# Mutations in a minibinder for a Butyrivibrio iron chaperone

The starting design is a 69-residue helical minibinder that lies against its target mainly through its first helix. The target is an iron chaperone, or possibly one domain of it, from an unclassified Butyrivibrio. All structures and shifts in binding described here come from computation, and none has been checked by experiment.

Target sequence: MLNIERCPRNAYREGKCMTITDFINLQSDPKIKEILNDVYKTIREAIPDAEECISWNMPTFRKGKNIIHFAPAKKHLGIYPGPDAIEAFAGRLTDFNTSKGAIQFPYNKEIPYELIAEIAKWSYEQNAVE

Starting binder sequence: QLSYLSEELLAIAEYAVDNELDEDDEFFNFTKEEVKIIEKAVKEIEKKGLVKKYSKAYNIMKLILKKLQ

Predicted structure:
């Protein structure tokens, strides 16, 4: 049993730290589960030195500080790479809804996993702290 | 010119808006450490005169703090 006091960045469920895999497995919609697993694999591979956690109740990759979050919304996958990444990739995000801190990838369109990987890598290189 | 901590809270605010969450949603059951980060971000936004620029995120953060004391 995990010590709750030793998991400051993970959400707790039934007295233990939740992992990204735990978060994904709690999703009821199998289509959303599959998308989240694919995003997880994509980001994991793009930034192999990043640590995994649940921060702000969202799947998170971090290195000294949080690098990127992802989470399911009702009709889209949300990617939260920080505002500098969104600004840097603006020319490649014209087909998607964006805000200062979020990118929306609708479930009913093809999700550009390679682009997500590039964004994650860029955010890692700009923000990681050893 | 917002610190990394305040940038994290942009992500939270956008998630809350995207999912139409109200202040009572379980999503906002943050740890004590996370609540301290929210408090610092609110102060930074106010100090730097950025409330209008980040009004959506700021308003959500104020609601979270009010609910959680």
């Amino acid at each position: 049993m995990l010590n709750i006091e030793r998991c400051p960045r993970n959400a707790y469920r039934e007295g233990k730290c939740m992992t990204i895999t735990d978060f994904i497995n709690l999703q009821s919609d199998p289509k959303i589960k599959e998308i989240l697993n694919d995003v997880y694999k994509t980001i994991r591979e793009a930034i192999p030195d990043a640590e995994e956690c649940i921060s702000w109740n969202m799947p998170t990759f971090r290195k000294g500080k949080n690098i990127i979050h992802f989470a399911p919304a009702k009709k889209h996958l949300g990617i939260y790479p920080g505002p500098d990444a969104i600004e840097a990739f603006a020319g490649r995000l014209t087909d998607f809804n964006t805000s200062k801190g979020a990118i929306q990838f609708p479930y009913n369109k093809e999700i550009p996993y390679e682009l997500i990987a590039e964004i994650a890598k860029w955010s890692y290189e700009q923000n990681a702290v050893e | 010119q917002l610190s990394y901590l305040s940038e994290e809270l942009l992500a939270i605010a956008e998630y809350a808006v995207d999912n139409e969450l109200d202040e009572d949603d379980e999503f906002f059951n943050f740890t004590k450490e996370e609540v301290k980060i929210i408090e610092k971000a609110v102060k930074e936004i106010e100090k730097k005169g950025l409330v209008k620029k980040y009004s959506k995120a700021y308003n959500i953060m104020k609601l979270i703090l009010k609910k959680l004391q």

Along helix 1, binder Y4 hydrogen-bonds to target N66, E8 to target N66 and H69, E14 to target S99, and D18 to target H76 and Q104. Binder Y15 rests on target M58, A71 and Y80. Target W56 is surrounded by binder E8, L9 and I12, by F30 in the following loop, and by E34, I37 and I38 in helix 2. Each variant is made from the running best, initially this design, and compared with it.

## E14F + N29Q + F30H + K53W

These mutations give a large predicted loss. Phenylalanine cannot keep the hydrogen bond from binder E14 to target S99, and histidine is more polar than the F30 it replaces beside target W56 and N57. Binder N29 and K53 only graze the target. The variant has no reliable modelled placement, so the cause remains uncertain.

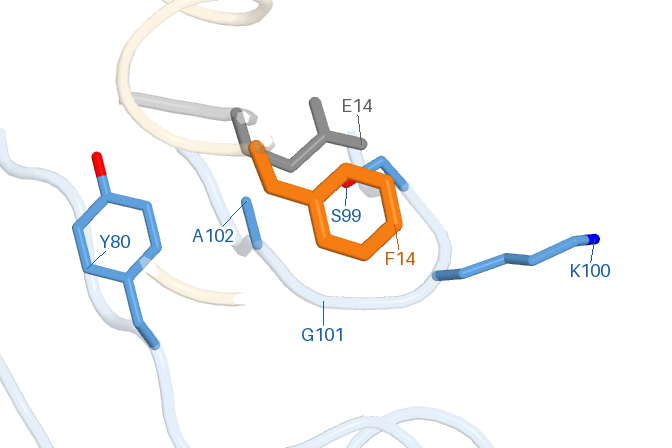
Binder E14F near target Y80, S99 and A102, with the old side chain gray, the new one orange and target residues blue. In every panel, a dashed line is a polar contact in that particular model; the text goes by what most predictions agree on, which may be fewer bonds.

## I12V + D18E

Predicted binding is stronger, and this variant becomes the running best. The smaller V12 still meets target W56. Further along helix 1, the longer E18 keeps the hydrogen bond to target H76 and exchanges the one to Q104 for one to Y80, while lying against all three. That extra reach may help, although neither mutation is tested alone.

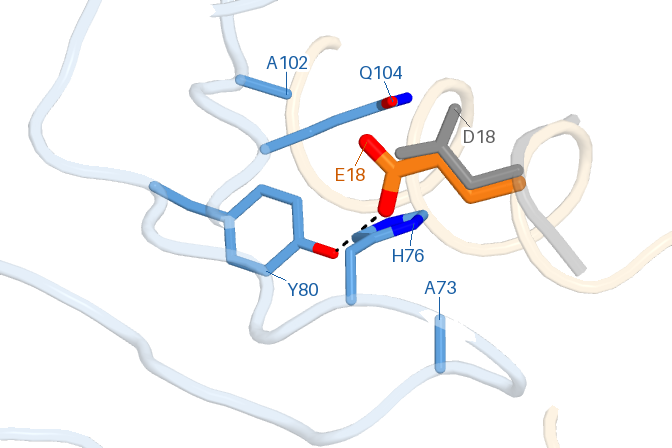
Binder D18E with target H76, Y80 and Q104.

## E8D + V12G + E34D

This combination is predicted to be very harmful, and no dependable complex emerges. Binder E8 had hydrogen-bonded to target W56, N66 and H69, V12 had touched W56, and E34 had bonded to its backbone. Shorter acids may not reach those partners, while glycine removes a side chain and tends to destabilize helices.

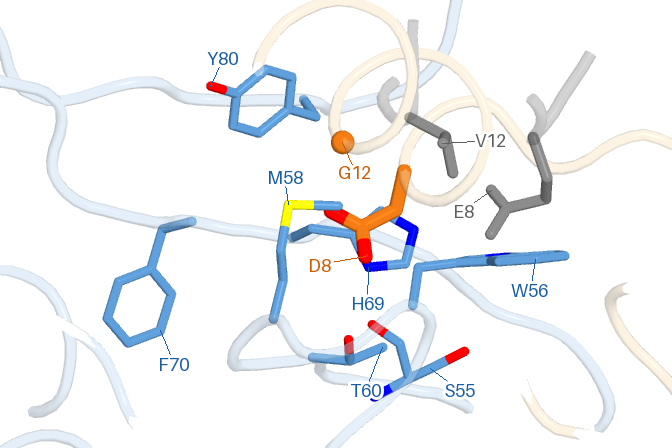
Binder E8D and V12G near target W56 and H69, with the variant laid onto the earlier design's pose.

## L10P + E14Q + L21V + D25R

A large predicted loss follows, with the binder's position unresolved. Binder L10 had rested against target P83, and proline there probably distorts helix 1. D25R replaces a salt bridge to target R6 with a potential repulsion. Glutamine could in principle keep E14's bond to target S99, and binder L21 had only brushed target R6.

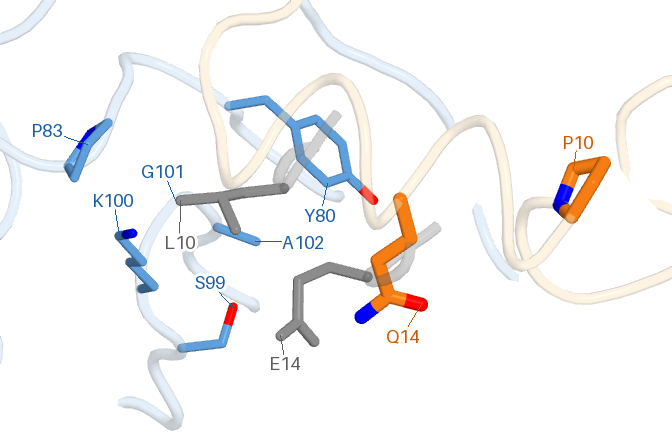
Binder E14Q and L10P near target P83, S99 and A102.

## L5A + E7Q + I64V

The result is a predicted gain, and all three mutations are carried forward. Binder Q7 sits against target P83 as E7 did, now without a charge, and positions 5 and 64 make no lasting target contact. Elsewhere, binder Y4 adds a hydrogen bond to target N66 and E8 settles against target W56, which binder L9 leaves. The mutated residues' own contacts do not explain the gain.

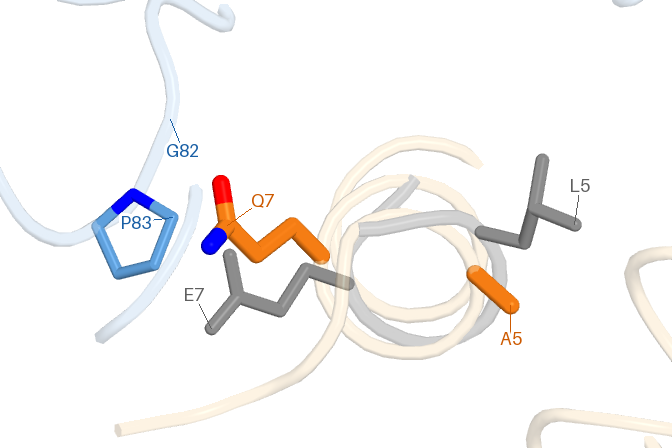
Binder E7Q and L5A, with target G82 and P83.

## Q1V + E26K + F30V

Predicted binding is much weaker. In the binder's loop, E26 had contacted target R9, whereas K26 only skims target N57. V30 still touches target W56 but offers less surface than phenylalanine, and position 1 loses a marginal contact with target D84. Binder K53 also comes close to target K100, so both like charges and thinner packing may contribute.

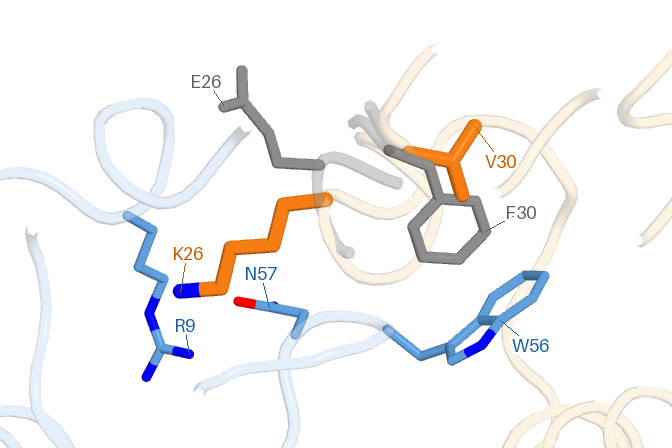
Binder F30V and E26K with target R9, W56 and N57.

## A13S + E14Q + E18D + I45M

This set is predicted to be helpful and becomes the running best. Binder Q14 keeps the hydrogen bond to target S99 but gives up those to the backbone of G101 and A102. Position 18 returns to aspartate, touching target H76 and bonding to Q104 instead of H76 and Y80. Binder S13 and M45 make no persistent target contact. The contacts offer no clear reason for the gain, but E14Q, earlier part of a large predicted loss, is evidently acceptable in this setting.

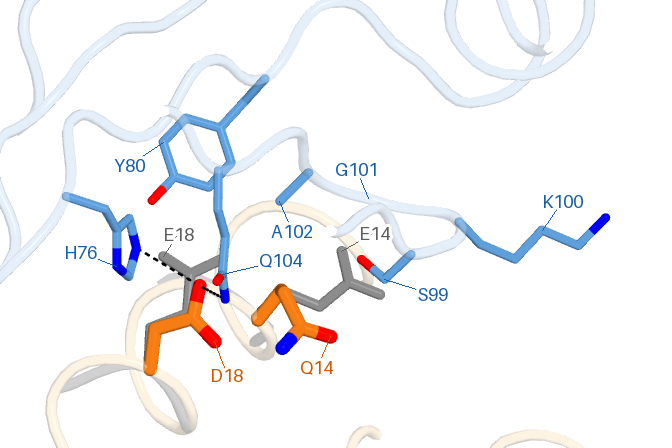
Binder E18D and E14Q with target H76, Y80, S99, A102 and Q104.

## E8Y + D18H

The pair produces a large predicted loss and no trustworthy binding arrangement. Both mutations put rings in place of helix 1 carboxylates: E8 had bonded to target W56, N66 and H69, and D18 to target Q104. Rings probably cannot reproduce that hydrogen-bond geometry.

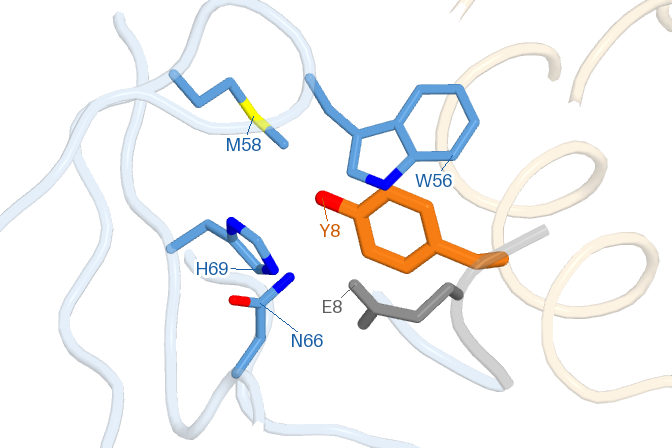
Binder E8Y near target W56, N66 and H69.

## Y15F + E34D

Although both mutations are conservative, predicted binding is far weaker. Binder F15 retains tyrosine's contacts with target M58, A71 and Y80 and adds R6. In helix 2, D34 still touches target W56 but loses the hydrogen bond to its backbone, forming a salt bridge with target R9 instead. Glutamate's reach to that backbone may be important, though the missing tyrosine hydroxyl could also matter.

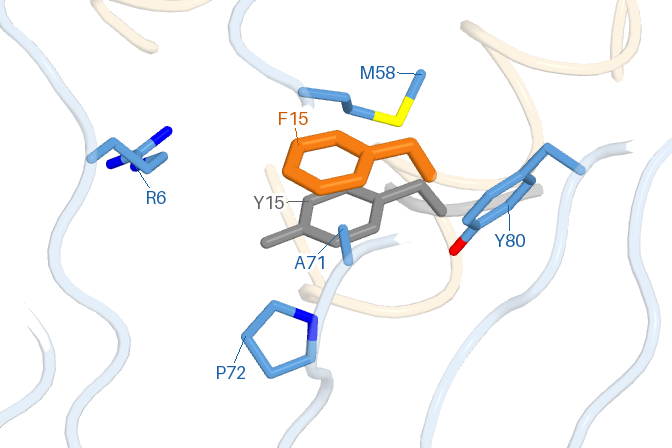
Binder Y15F with target R6, M58, A71 and Y80.

## F27H + I38M

These mutations are predicted to be harmful. Loop residue H27 preserves the binder's contact and backbone hydrogen bond with target N57 and adds a bond to the backbone of target W56. Binder M38 meets W56 as isoleucine did. The contacts leave the loss unexplained, though burying a more polar ring may carry a cost.

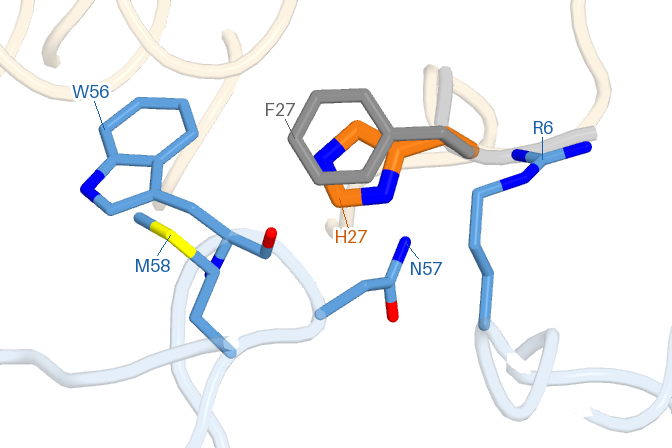
Binder F27H with target W56, N57 and M58.

## Y4H + F27L + F30L

Predicted binding is weaker. Binder H4 stays against target K65 and N66 and bonds to the N66 backbone, but lacks tyrosine's additional bond to that residue. Both loop leucines touch target W56, and the backbone of L27 bonds to target R9 instead of N57. The binder shifts, gaining contact with target D84 while D18 loses its bond to target Q104. The original aromatic residues may hold it in register better.

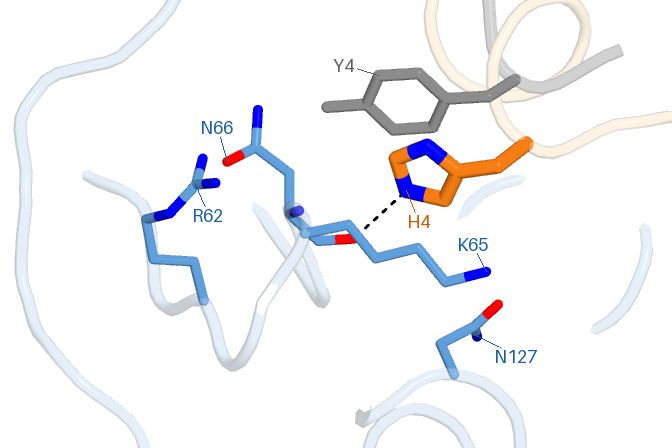
Binder Y4H with target R62, K65 and N66.

## Y4F + E8A

Here the predicted loss is large. Binder F4 no longer holds onto target K65 and N66, and A8 touches target W56 without glutamate's hydrogen bonds to W56, N66 and H69. The binder moves, and a new salt bridge from its E20 to target K74 does not compensate. Removing these polar groups probably frees the start of helix 1.

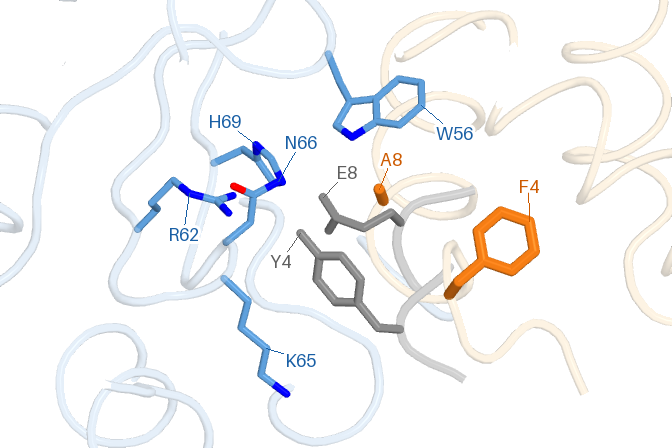
Binder E8A and Y4F with target W56, K65, N66 and H69.

## A11S + Y54D

This pair is predicted to be strongly harmful. Binder S11 remains against target Y80 and adds a hydrogen bond to the backbone of target G101, while loop position 54 has no stable target contact before or after. The binder shifts, and its F27 loses the backbone bond to target N57. The hydroxyl may displace helix 1, or Y54D may disturb the binder's fold.

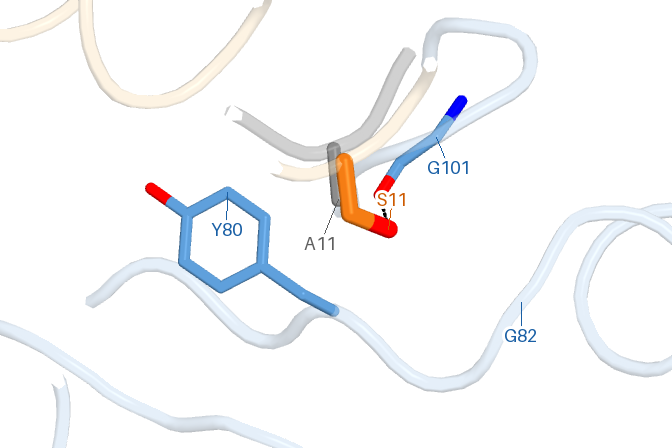
Binder A11S with target Y80, G82 and G101.

## E8F + F27W + E34H + Y54F

Predicted binding is much weaker, and the model finds no convincing placement. Binder E8 and E34 had both hydrogen-bonded to target W56, and F27 had lain against target N57. Bulkier rings at these positions may crowd that loop while disrupting its polar contacts. Binder Y54 had no consistent target partner.

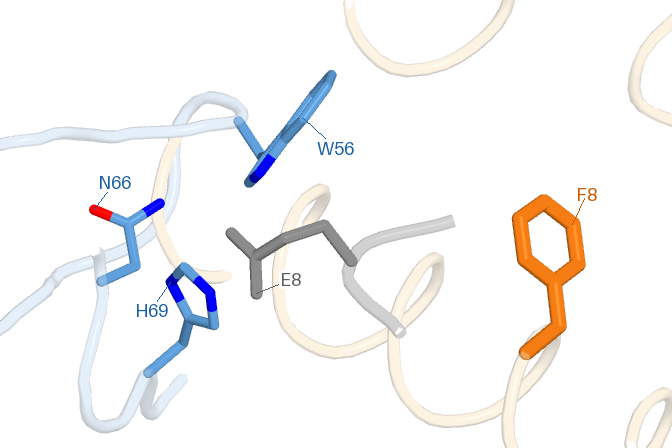
Binder E8F near target W56, N66 and H69, with the variant laid onto the earlier design's pose.

## A11L + Q14H + Y15I

These helix 1 mutations bring a large predicted loss. L11 reaches target H69 as well as Y80, H14 leaves target S99 and A102 for K100, and I15 keeps target M58 and Y80 but loses A71. The binder shifts, reducing its contact with target N66 and P83. Added bulk at position 11 and a missing ring at 15 may keep the helix from seating closely.

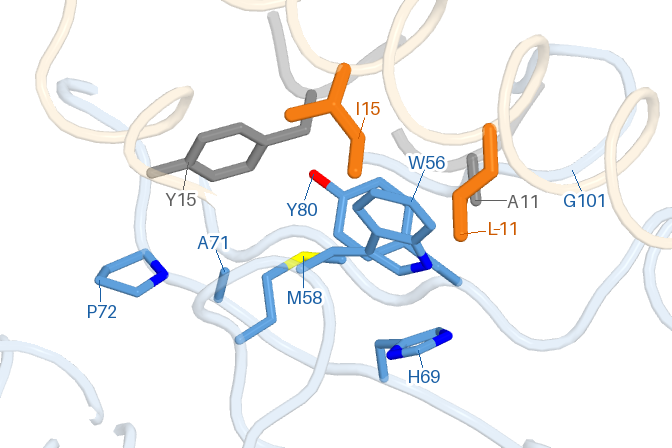
Binder Y15I and A11L with target M58, H69, A71 and Y80.

## E8S + Q14R

The predicted loss is again large. Binder S8 still hydrogen-bonds to target N66 and H69, but not W56. R14 lies against target Y80 and A102 without glutamine's bond to S99. In the shifted complex, binder Y4 loses its packing against target K65 and N66, suggesting that serine may reach its partners only at the expense of neighboring contacts.

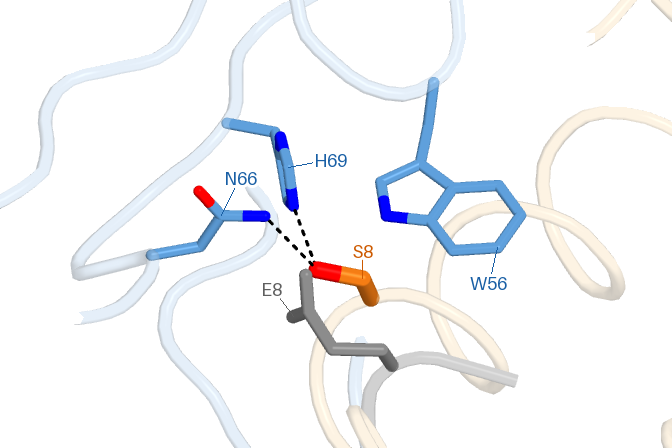
Binder E8S with target W56, N66 and H69.

## Q14T + D18L

Predicted binding is far weaker. Binder T14 gives up the bond to target S99 and only brushes target Y80 and G101. L18 loses aspartate's hold on target H76 and Q104. The binder shifts and loses its bond to target N57. Threonine is probably too short, and leucine too nonpolar, for this part of the surface.

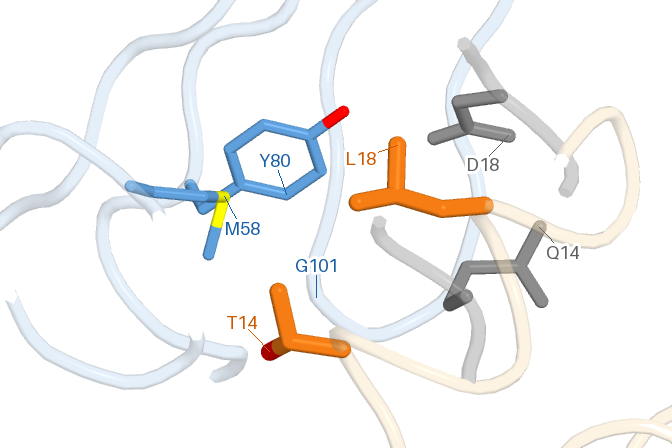
Binder Q14T and D18L near target M58, Y80 and G101, with the old binder laid onto the new pose.

## The final design

The overall best is the variant made by A13S + E14Q + E18D + I45M. Relative to the start, it carries L5A + E7Q + I12V + A13S + E14Q + I45M + I64V, with position 18 back at aspartate. Its predicted binding is much stronger than the starting design's, and its interface is modelled with confidence.

Final binder sequence: QLSYASQELLAVSQYAVDNELDEDDEFFNFTKEEVKIIEKAVKEMEKKGLVKKYSKAYNIMKLVLKKLQ

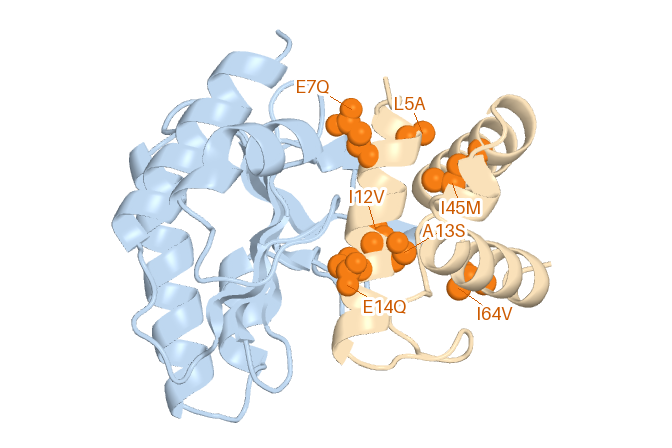
The whole final complex, with the target pale blue, the binder pale orange and side chains that differ from the start as orange spheres.

## What this target wants from a binder

The predictions favor a first helix with polar contacts along its length, although the combined mutations leave individual contributions uncertain. Binder Y4 and E8 engage the region around target N66 and H69, and every variant replacing E8 shows a large predicted loss. Glutamine or glutamate at position 14 reaches target S99, and either acid at 18 suits the area around target H76 and Q104. In the middle of the helix, a small A11 and an aromatic Y15 fit against target Y80.

Target W56 is best accommodated in these models by nonpolar binder V12, F30, I37 and I38, with E34 bonding to its backbone and F27 lying against neighboring target N57. The predictions argue against shortening E8 or E34, replacing the polar contacts with rings or nonpolar side chains, putting proline or glycine in helix 1, and turning loop acids into positive residues near target R6 and R9. An added hydrogen bond or salt bridge is not enough on its own, since several variants gain one and are still predicted to bind more weakly.